User: The target is a DUF3791 domain-containing protein from Bacteroidales: MSVQRKPDMQHLPPDIDRILLGGRIGIIANAIAGKLDIDSVRALELFYESETCKHLHDKTTGLYLFGDLYIAEEFLQELQKRQ

The starting nanobody, numbered sequentially along its chain, is: QVQLQESGGGLVQAGGSLRLSCKASGIIFSKMEWTWYRQAPGKERELVALILKGNIIFTVDSVKGRFTISRDNVQNTVYLEMNNLKPEDTAVYYCNANRRRRKEDYWGQGTQVTVSS

Computed backbone of the complex, before any changes:
């Protein structure tokens, strides 16, 4: 099965795209929670409100192609800049 | 007994300012994650601003630059300074103190903020 997995992998319905990305966001939030020493649900709430999360969902940014720990670090840099 | 009491809400015209206070008692104030949430009628509660130990602050984009969270460890009070208020800021505002994955999770009763155009 090719990575191009027929047009449908690139053109999945938006609901399925969000579901798949949701699993990654859980991993990202747990990494953030560990770094900040906070509750993972709180980390999830912060991440959902961040520009990093917006960029992750905006495929034109390419951020979704990077690893979950890289994306967690992008959020931590965003948080530092907000201080 | 833990108590969180919000105050400072009210009716204000668009462009106006309010300062909300959340006075805490019965809690180890400096160790808590402090968050302001808001909930408008018919909508889900949403995070507004958070302050962690070490004074790490997060403010959501819709209020960034207009709202400021702060705390006073002597007065055991968390503040939300709200400037340039807009009708979409109308909601009940709640303060929340949380630690250890909600093993210590406390909520105030809320204070109404109403912004008229």
């Amino acid at each position: 099965m090719s990575v191009q997995r027929k047009p449908d992998m690139q053109h999945l319905p938006p609901d399925i795209d969000r579901i798949l990305l949701g699993g990654r966001i859980g991993i990202i939030a747990n990494a953030i929670a560990g770094k900040l020493d906070i509750d993972s649900v709180r980390a999830l709430e912060l991440f959902y409100e961040s520009e990093t999360c917006k960029h992750l969902h905006d495929k034109t940014t390419g951020l979704y192609l990077f690893g979950d720990l890289y994306i967690a670090e992008e959020f931590l840099q965003e948080l530092q800049k907000r201080q | 007994q833990v108590q969180l009491q919000e105050s400072g809400g009210g009716l204000v015209q668009a462009g106006g300012s309010l300062r909300l206070s959340c006075k805490a008692s019965g809690i180890i104030f400096s160790k808590m994650e402090w968050t302001w949430y808001r909930q408008a009628p018919g909508k889900e509660r949403e995070l507004v601003a958070l302050i962690l130990k070490g004074n790490i602050i997060f403010t959501v984009d819709s209020v960034k630059g207009r709202f400021t969270i702060s705390r006073d460890n002597v007065q055991n009070t968390v503040y939300l300074e709200m400037n340039n208020l807009k009708p979409e800021d109308t909601a009940v505002y709640y303060c929340n103190a949380n630690r250890r994955r909600r093993k210590e999770d406390y909520w105030g009763q809320g204070t109404q903020v109403t912004v008229s155009s």

Expert: All structures and binding outcomes here are computed, not measured.

User: Binder E33 touches target I38 and hydrogen-bonds to the target's D39 backbone, N98 grazes target D39 and R42, and R102 sits near that like-charged R42. Is E33V+N98Y+R102L predicted to be better, worse or tied?

Expert: Tied, so the starting sequence remains the working design. Y98 lies against target I38, D39 and R42, V33 keeps only I38, and L102 has no steady partner. Binder L52 shifts from target I38 to L36, and K53 loses its salt bridge to target D37. Gains and losses may cancel.

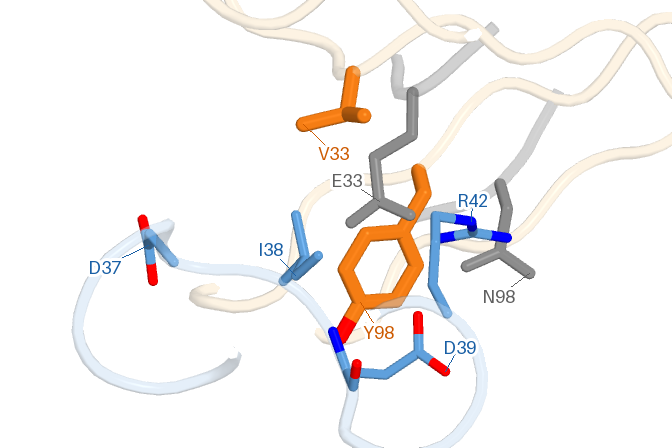
N98Y and E33V near target D37, I38, D39 and R42, with old side chains gray, new ones orange and target residues blue. Each close-up shows one of several predicted models, with close polar atoms joined by dashes; the text follows the consensus of the predictions, so the two can differ.

User: In CDR2, L50 touches target R42, while F58 nestles among target L46, E49, F75, L79 and R82. Is L50P+F58Y a poorer predicted binder?

Expert: Yes, a poorer one. P50 meets target L46. Y58 hydrogen-bonds to the target's E49 backbone but gives up packing on E49 and F75. The hydroxyl may fit awkwardly, or proline may distort the strand.

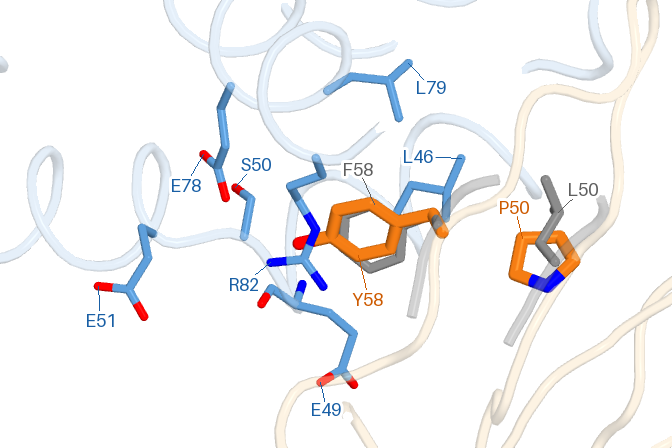
F58Y and L50P near target L46, E49, L79 and R82.

User: L52 rests on target I38, and N98 skims target D39 and R42. After L52Y+N98D, does predicted binding go down?

Expert: Yes, sharply, with no reliable complex modelled. Tyrosine may be too bulky for that spot, and D98 could repel target D39.

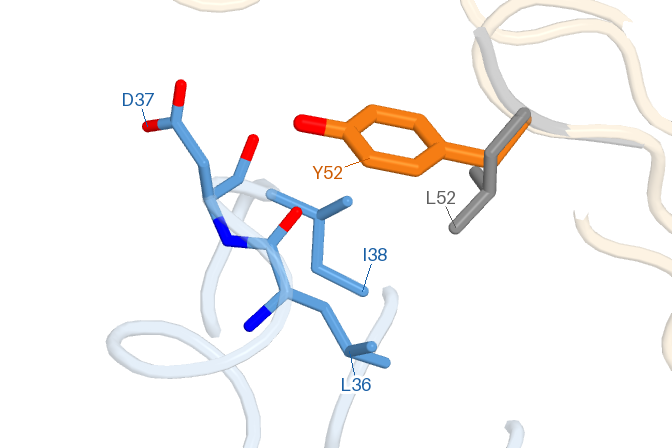
L52Y overlaid on the working design's pose, near target L36, D37 and I38.

User: E33 contacts target I38 and D39, N55 brushes target Q83, and R102 lies near target R42. Is E33R+N55R+R102S expected to bind worse?

Expert: Yes, much worse, and its placement is uncertain. One possibility is that R33 brings bulk and positive charge too near target R42.

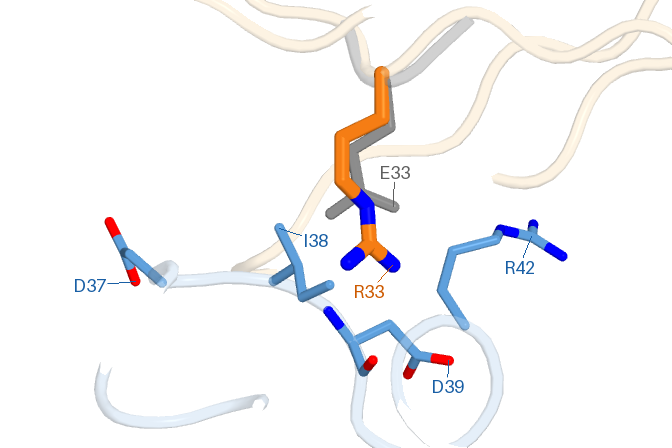
E33R overlaid on the working design's pose, near target I38, D39 and R42.

User: E33Y+F58V+N98H changes E33 and N98, both beside target D39, and the ring between target L46 and L79. Is the prediction better, worse or a tie?

Expert: Far worse, with no dependable binding mode. Valine probably fills too little of the ring's space, though the other substitutions may contribute.

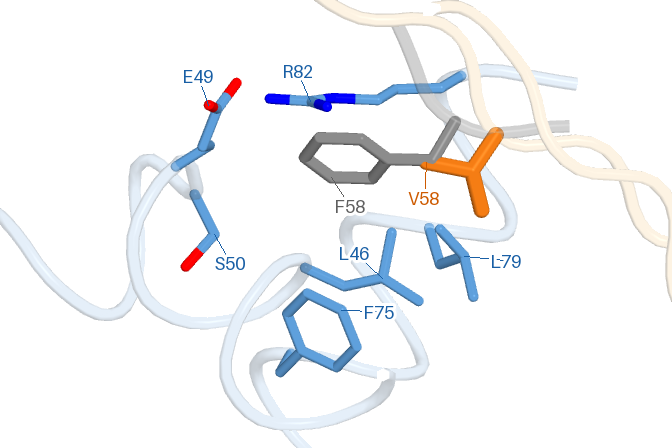
F58V near target L46, E49, F75, L79 and R82.

User: N55 brushes target Q83, I56 leans on target L79, and K103 in CDR3 has no steady partner. Is N55G+I56T+K103G a poorer binder in the predictions?

Expert: No, a far better one, and it becomes the working design. T56 touches both L79 and Q83 on the target, and binder L52 gains contact with target L36. G55 still only brushes Q83, and G103 makes no lasting contact. Small, polar threonine may suit this partly polar edge, and the glycines may ease the loops, but no substitution can be credited alone.

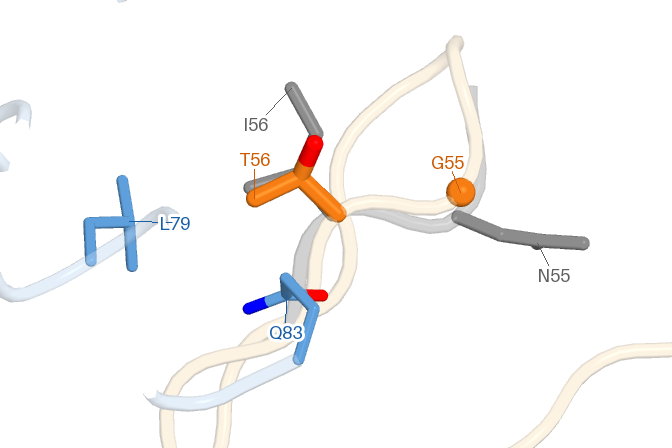
I56T and N55G near target L79 and Q83.

User: In this design, E33 touches target I38 and R42, F58 sits against target L46, E49, L79 and R82, and R101 grazes target D39. Does predicted binding fall with E33K+F58D+R101W?

Expert: Yes, steeply, and no convincing pose emerges. D58 would put a negative charge among the target's leucines and near its E49, while K33 could repel target R42.

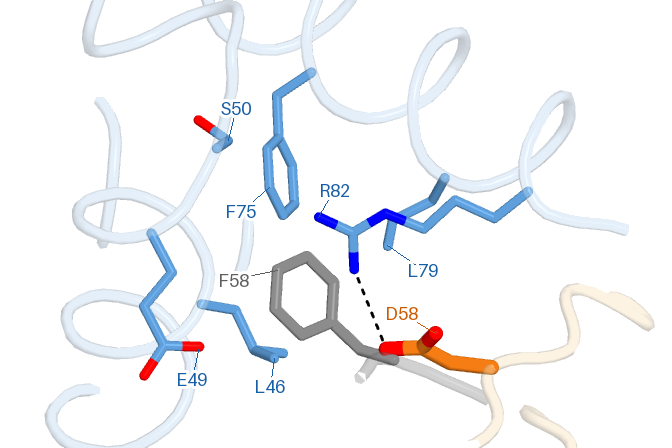
F58D near target L46, E49, F75, L79 and R82.

User: L52 rests on target L36. R100 in CDR3 lies along target D37, I38 and D39, with a salt bridge to D37 and a hydrogen bond to the I38 backbone. Is L52R+R100M expected to bind worse?

Expert: Yes, far worse, with no trustworthy pose. Methionine cannot reproduce arginine's polar bonds, and R52 would put a charge against a hydrophobic partner. Either could explain it.

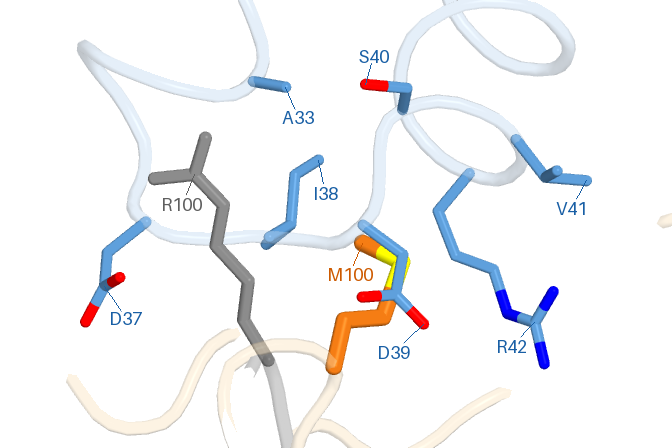
R100M overlaid on the working design's pose, near target D37, I38 and D39.

User: The backbone of I57 hydrogen-bonds to target Q83, and D105 forms a salt bridge with target R42. Which predicted label fits I57M+D105F: better, worse or tie?

Expert: Worse, by a wide margin, and the complex is uncertain. Methionine could keep a backbone bond, whereas phenylalanine cannot form the salt bridge, making D105F the likelier cause.

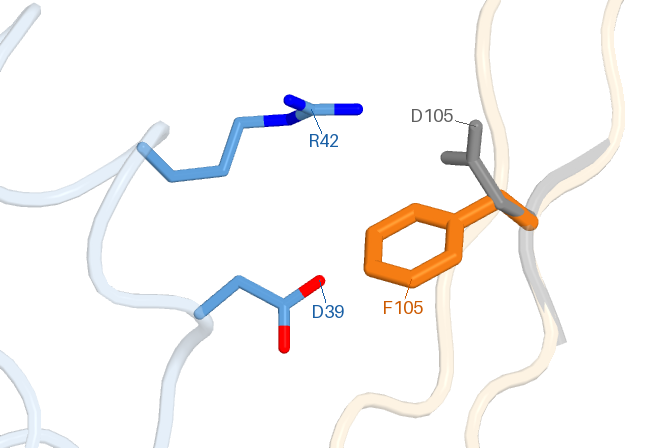
D105F overlaid on the working design's pose, near target D39 and R42.

User: L50 now touches target L46, L52 touches target L36, and K53 pairs with target D37. Is L50Q+L52Y+K53T a poorer predicted binder?

Expert: Yes, much poorer, with no clear docking arrangement. Changing both leucines and removing a charge pair probably disturbs too much of CDR2's grip.

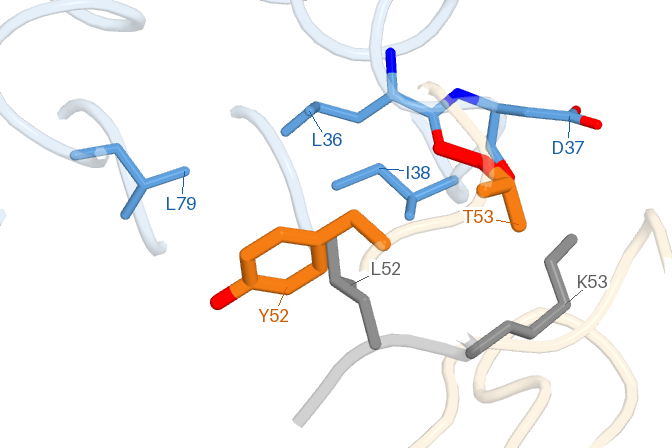
L52Y and K53T near target L36, D37, I38 and L79.

User: L52 meets target L36, F58 sits between target L46 and L79, and T59's backbone bonds to target R82. After L52K+F58K+T59S, does modelled binding drop?

Expert: Yes, greatly, and the binder finds no reliable position. Both lysines would bring charge to hydrophobic surfaces, probably a greater cost than the modest change to serine.

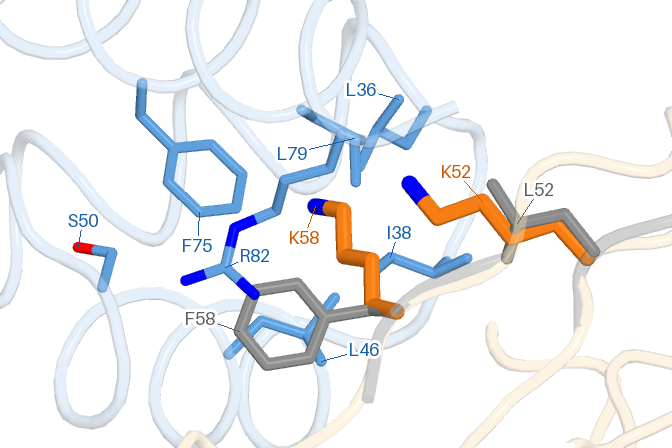
F58K and L52K overlaid on the working design's pose, near target L36, L46, L79 and R82.

User: T56 touches target L79 and Q83, and N98 now hydrogen-bonds to target D39. Is T56I+N98G expected to bind worse?

Expert: Yes, worse. I56 keeps target L79 but loses Q83, G98 has no steady contact, and binder L47 loses touch with target E45. This fits a useful role for threonine, but the missing N98 bond could equally be responsible.

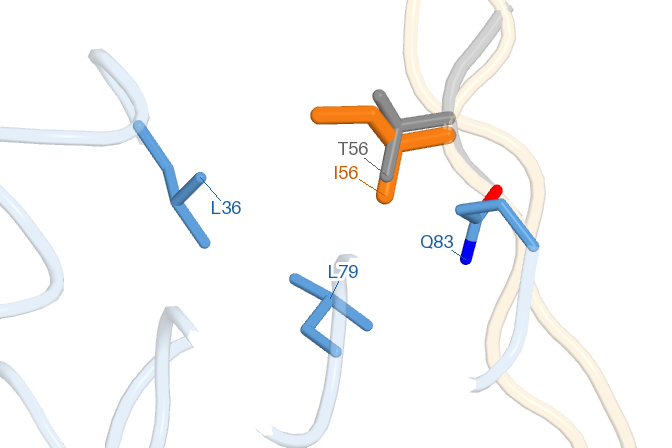
T56I near target L36, L79 and Q83.

User: L50 rests on target L46, G55 skims target Q83, and I57's backbone bonds to that same glutamine. Is L50F+G55L+I57L predicted to be better, worse or tied?

Expert: Far worse, without a credible pose. The larger residues at 50 and 55 may crowd the interface or reshape CDR2.

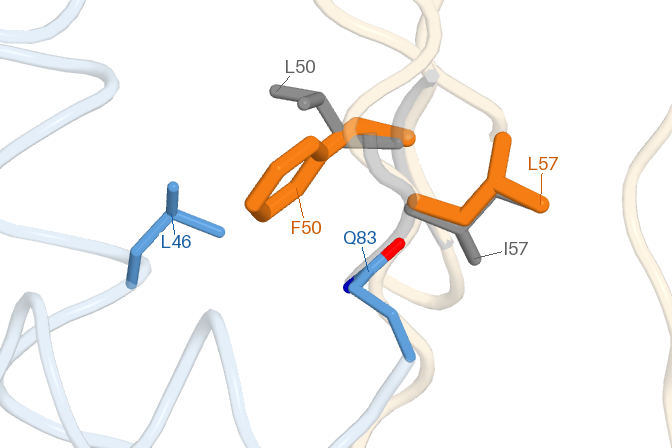
L50F and I57L overlaid on the working design's pose, near target L46 and Q83.

User: F58 lies against target L46, E49, L79 and R82, and R100 along target D37 to D39. Is F58Y+R100L a poorer binder by prediction?

Expert: Yes, far poorer, with no dependable complex. The earlier F58Y variant kept a pose, which suggests that losing R100's polar bonds adds to the damage, although the backgrounds differ.

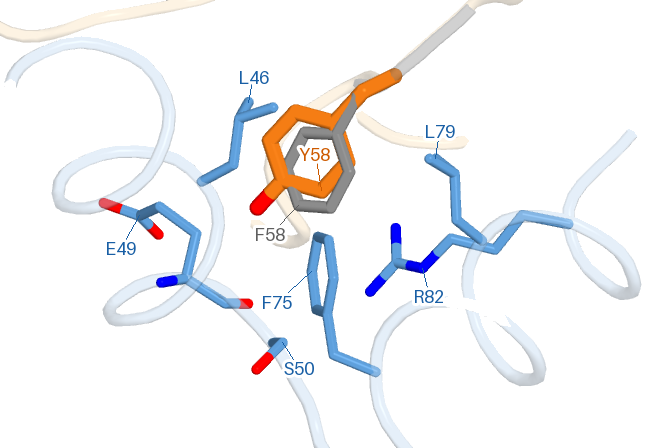
F58Y overlaid on the working design's pose, near target L46, E49, F75, L79 and R82.

User: I57 bonds to target Q83 through its backbone, and R100 bonds to target D37 and I38. Does I57T+R100M lower predicted binding?

Expert: Yes, sharply, again without a settled pose. R100M recurs with a different partner, which points toward the arginine's importance. Still, every variant that changes I57 also fares badly.

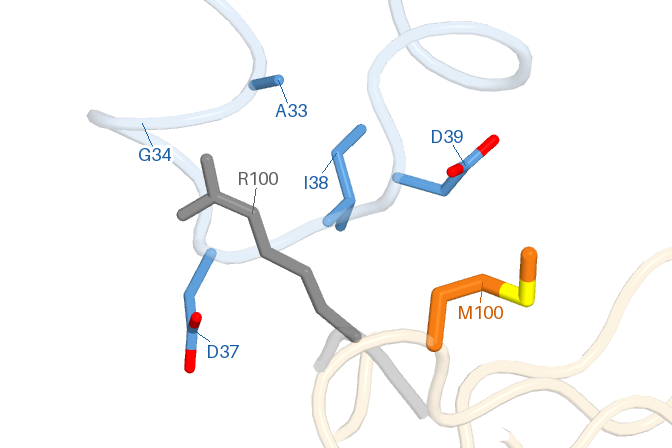
R100M near target A33, D37, I38 and D39.

User: L52 touches target L36, and R100 pairs with target D37. Is L52F+R100D expected to bind worse?

Expert: Yes, much worse, and no reliable pose appears. D100 would face the target's acidic D37 and D39, and phenylalanine may not fit leucine's space.

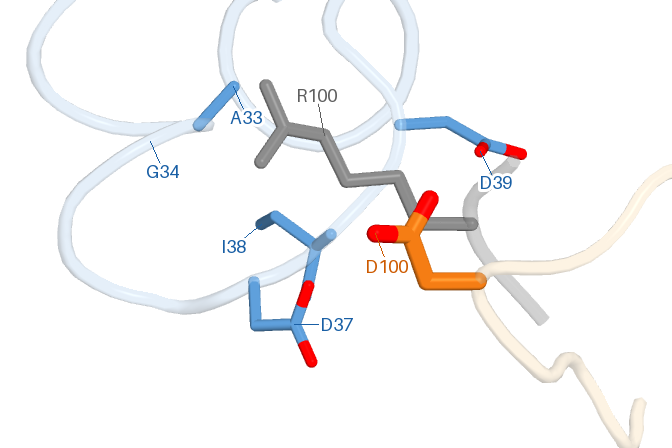
R100D near target A33, D37, I38 and D39.

User: E33 touches target I38 and R42, while R101 grazes target D39. Is the prediction for E33A+R101S better, worse or a tie?

Expert: Better, so it becomes the working design. A33 only skims target I38, while S101 hydrogen-bonds to target D37 through both side chain and backbone. Binder N98 gains packing on target D39 and a bond to its backbone. R100 gains a bond to target N30, losing its D37 salt bridge and I38 backbone bond. The smaller side chains may let CDR3 settle more snugly, though their effects are not separated.

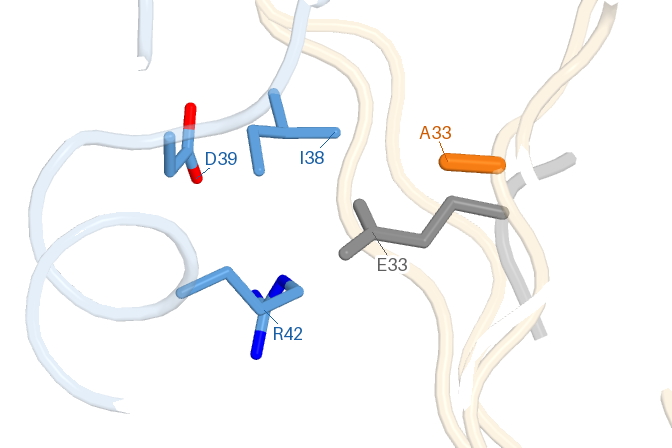
E33A near target I38, D39 and R42.

User: Which design is best overall?

Expert: The one carrying E33A+N55G+I56T+R101S+K103G, predicted to bind far better than the start and with a confidently modelled interface: QVQLQESGGGLVQAGGSLRLSCKASGIIFSKMAWTWYRQAPGKERELVALILKGGTIFTVDSVKGRFTISRDNVQNTVYLEMNNLKPEDTAVYYCNANRRSRGEDYWGQGTQVTVSS

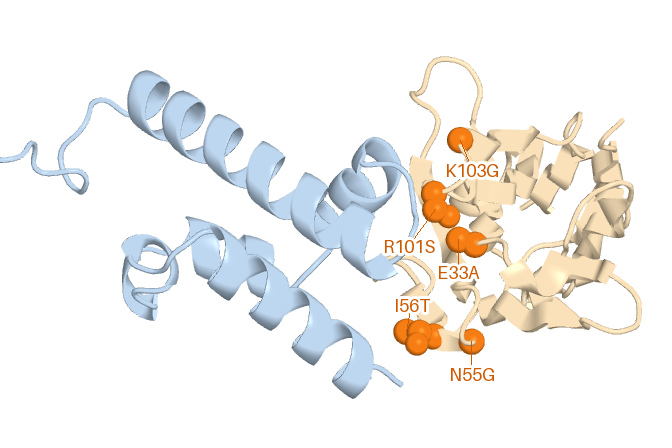
The final complex, with the target pale blue, the binder pale orange and side chains that differ from the start as orange spheres.

User: What does this target want from a binder?

Expert: The predictions favor a closely fitting hydrophobic CDR2, with F58 between target L46 and L79, L50 on target L46 and L52 on target L36. Binder T56 meets target L79 and Q83, the backbones of 57 and 59 bond to target Q83 and R82, and K53 pairs with target D37.

Around the target's D37 to D39 loop, they favor hydrogen-bonding side chains at binder N98, R100 and S101, with small residues at 33, 55 and 103. Target R42 takes bonds from binder Y37, N96, N98 and D105, while binder D61 pairs with target K54 and R82. The framework contacts are never varied.

The predictions argue against replacing F58 or R100, adding charge or aromatic bulk at 52, placing large or positive residues at 33, and disturbing L50, I57 or D105. Every variant combines substitutions, so each single-position preference remains an inference.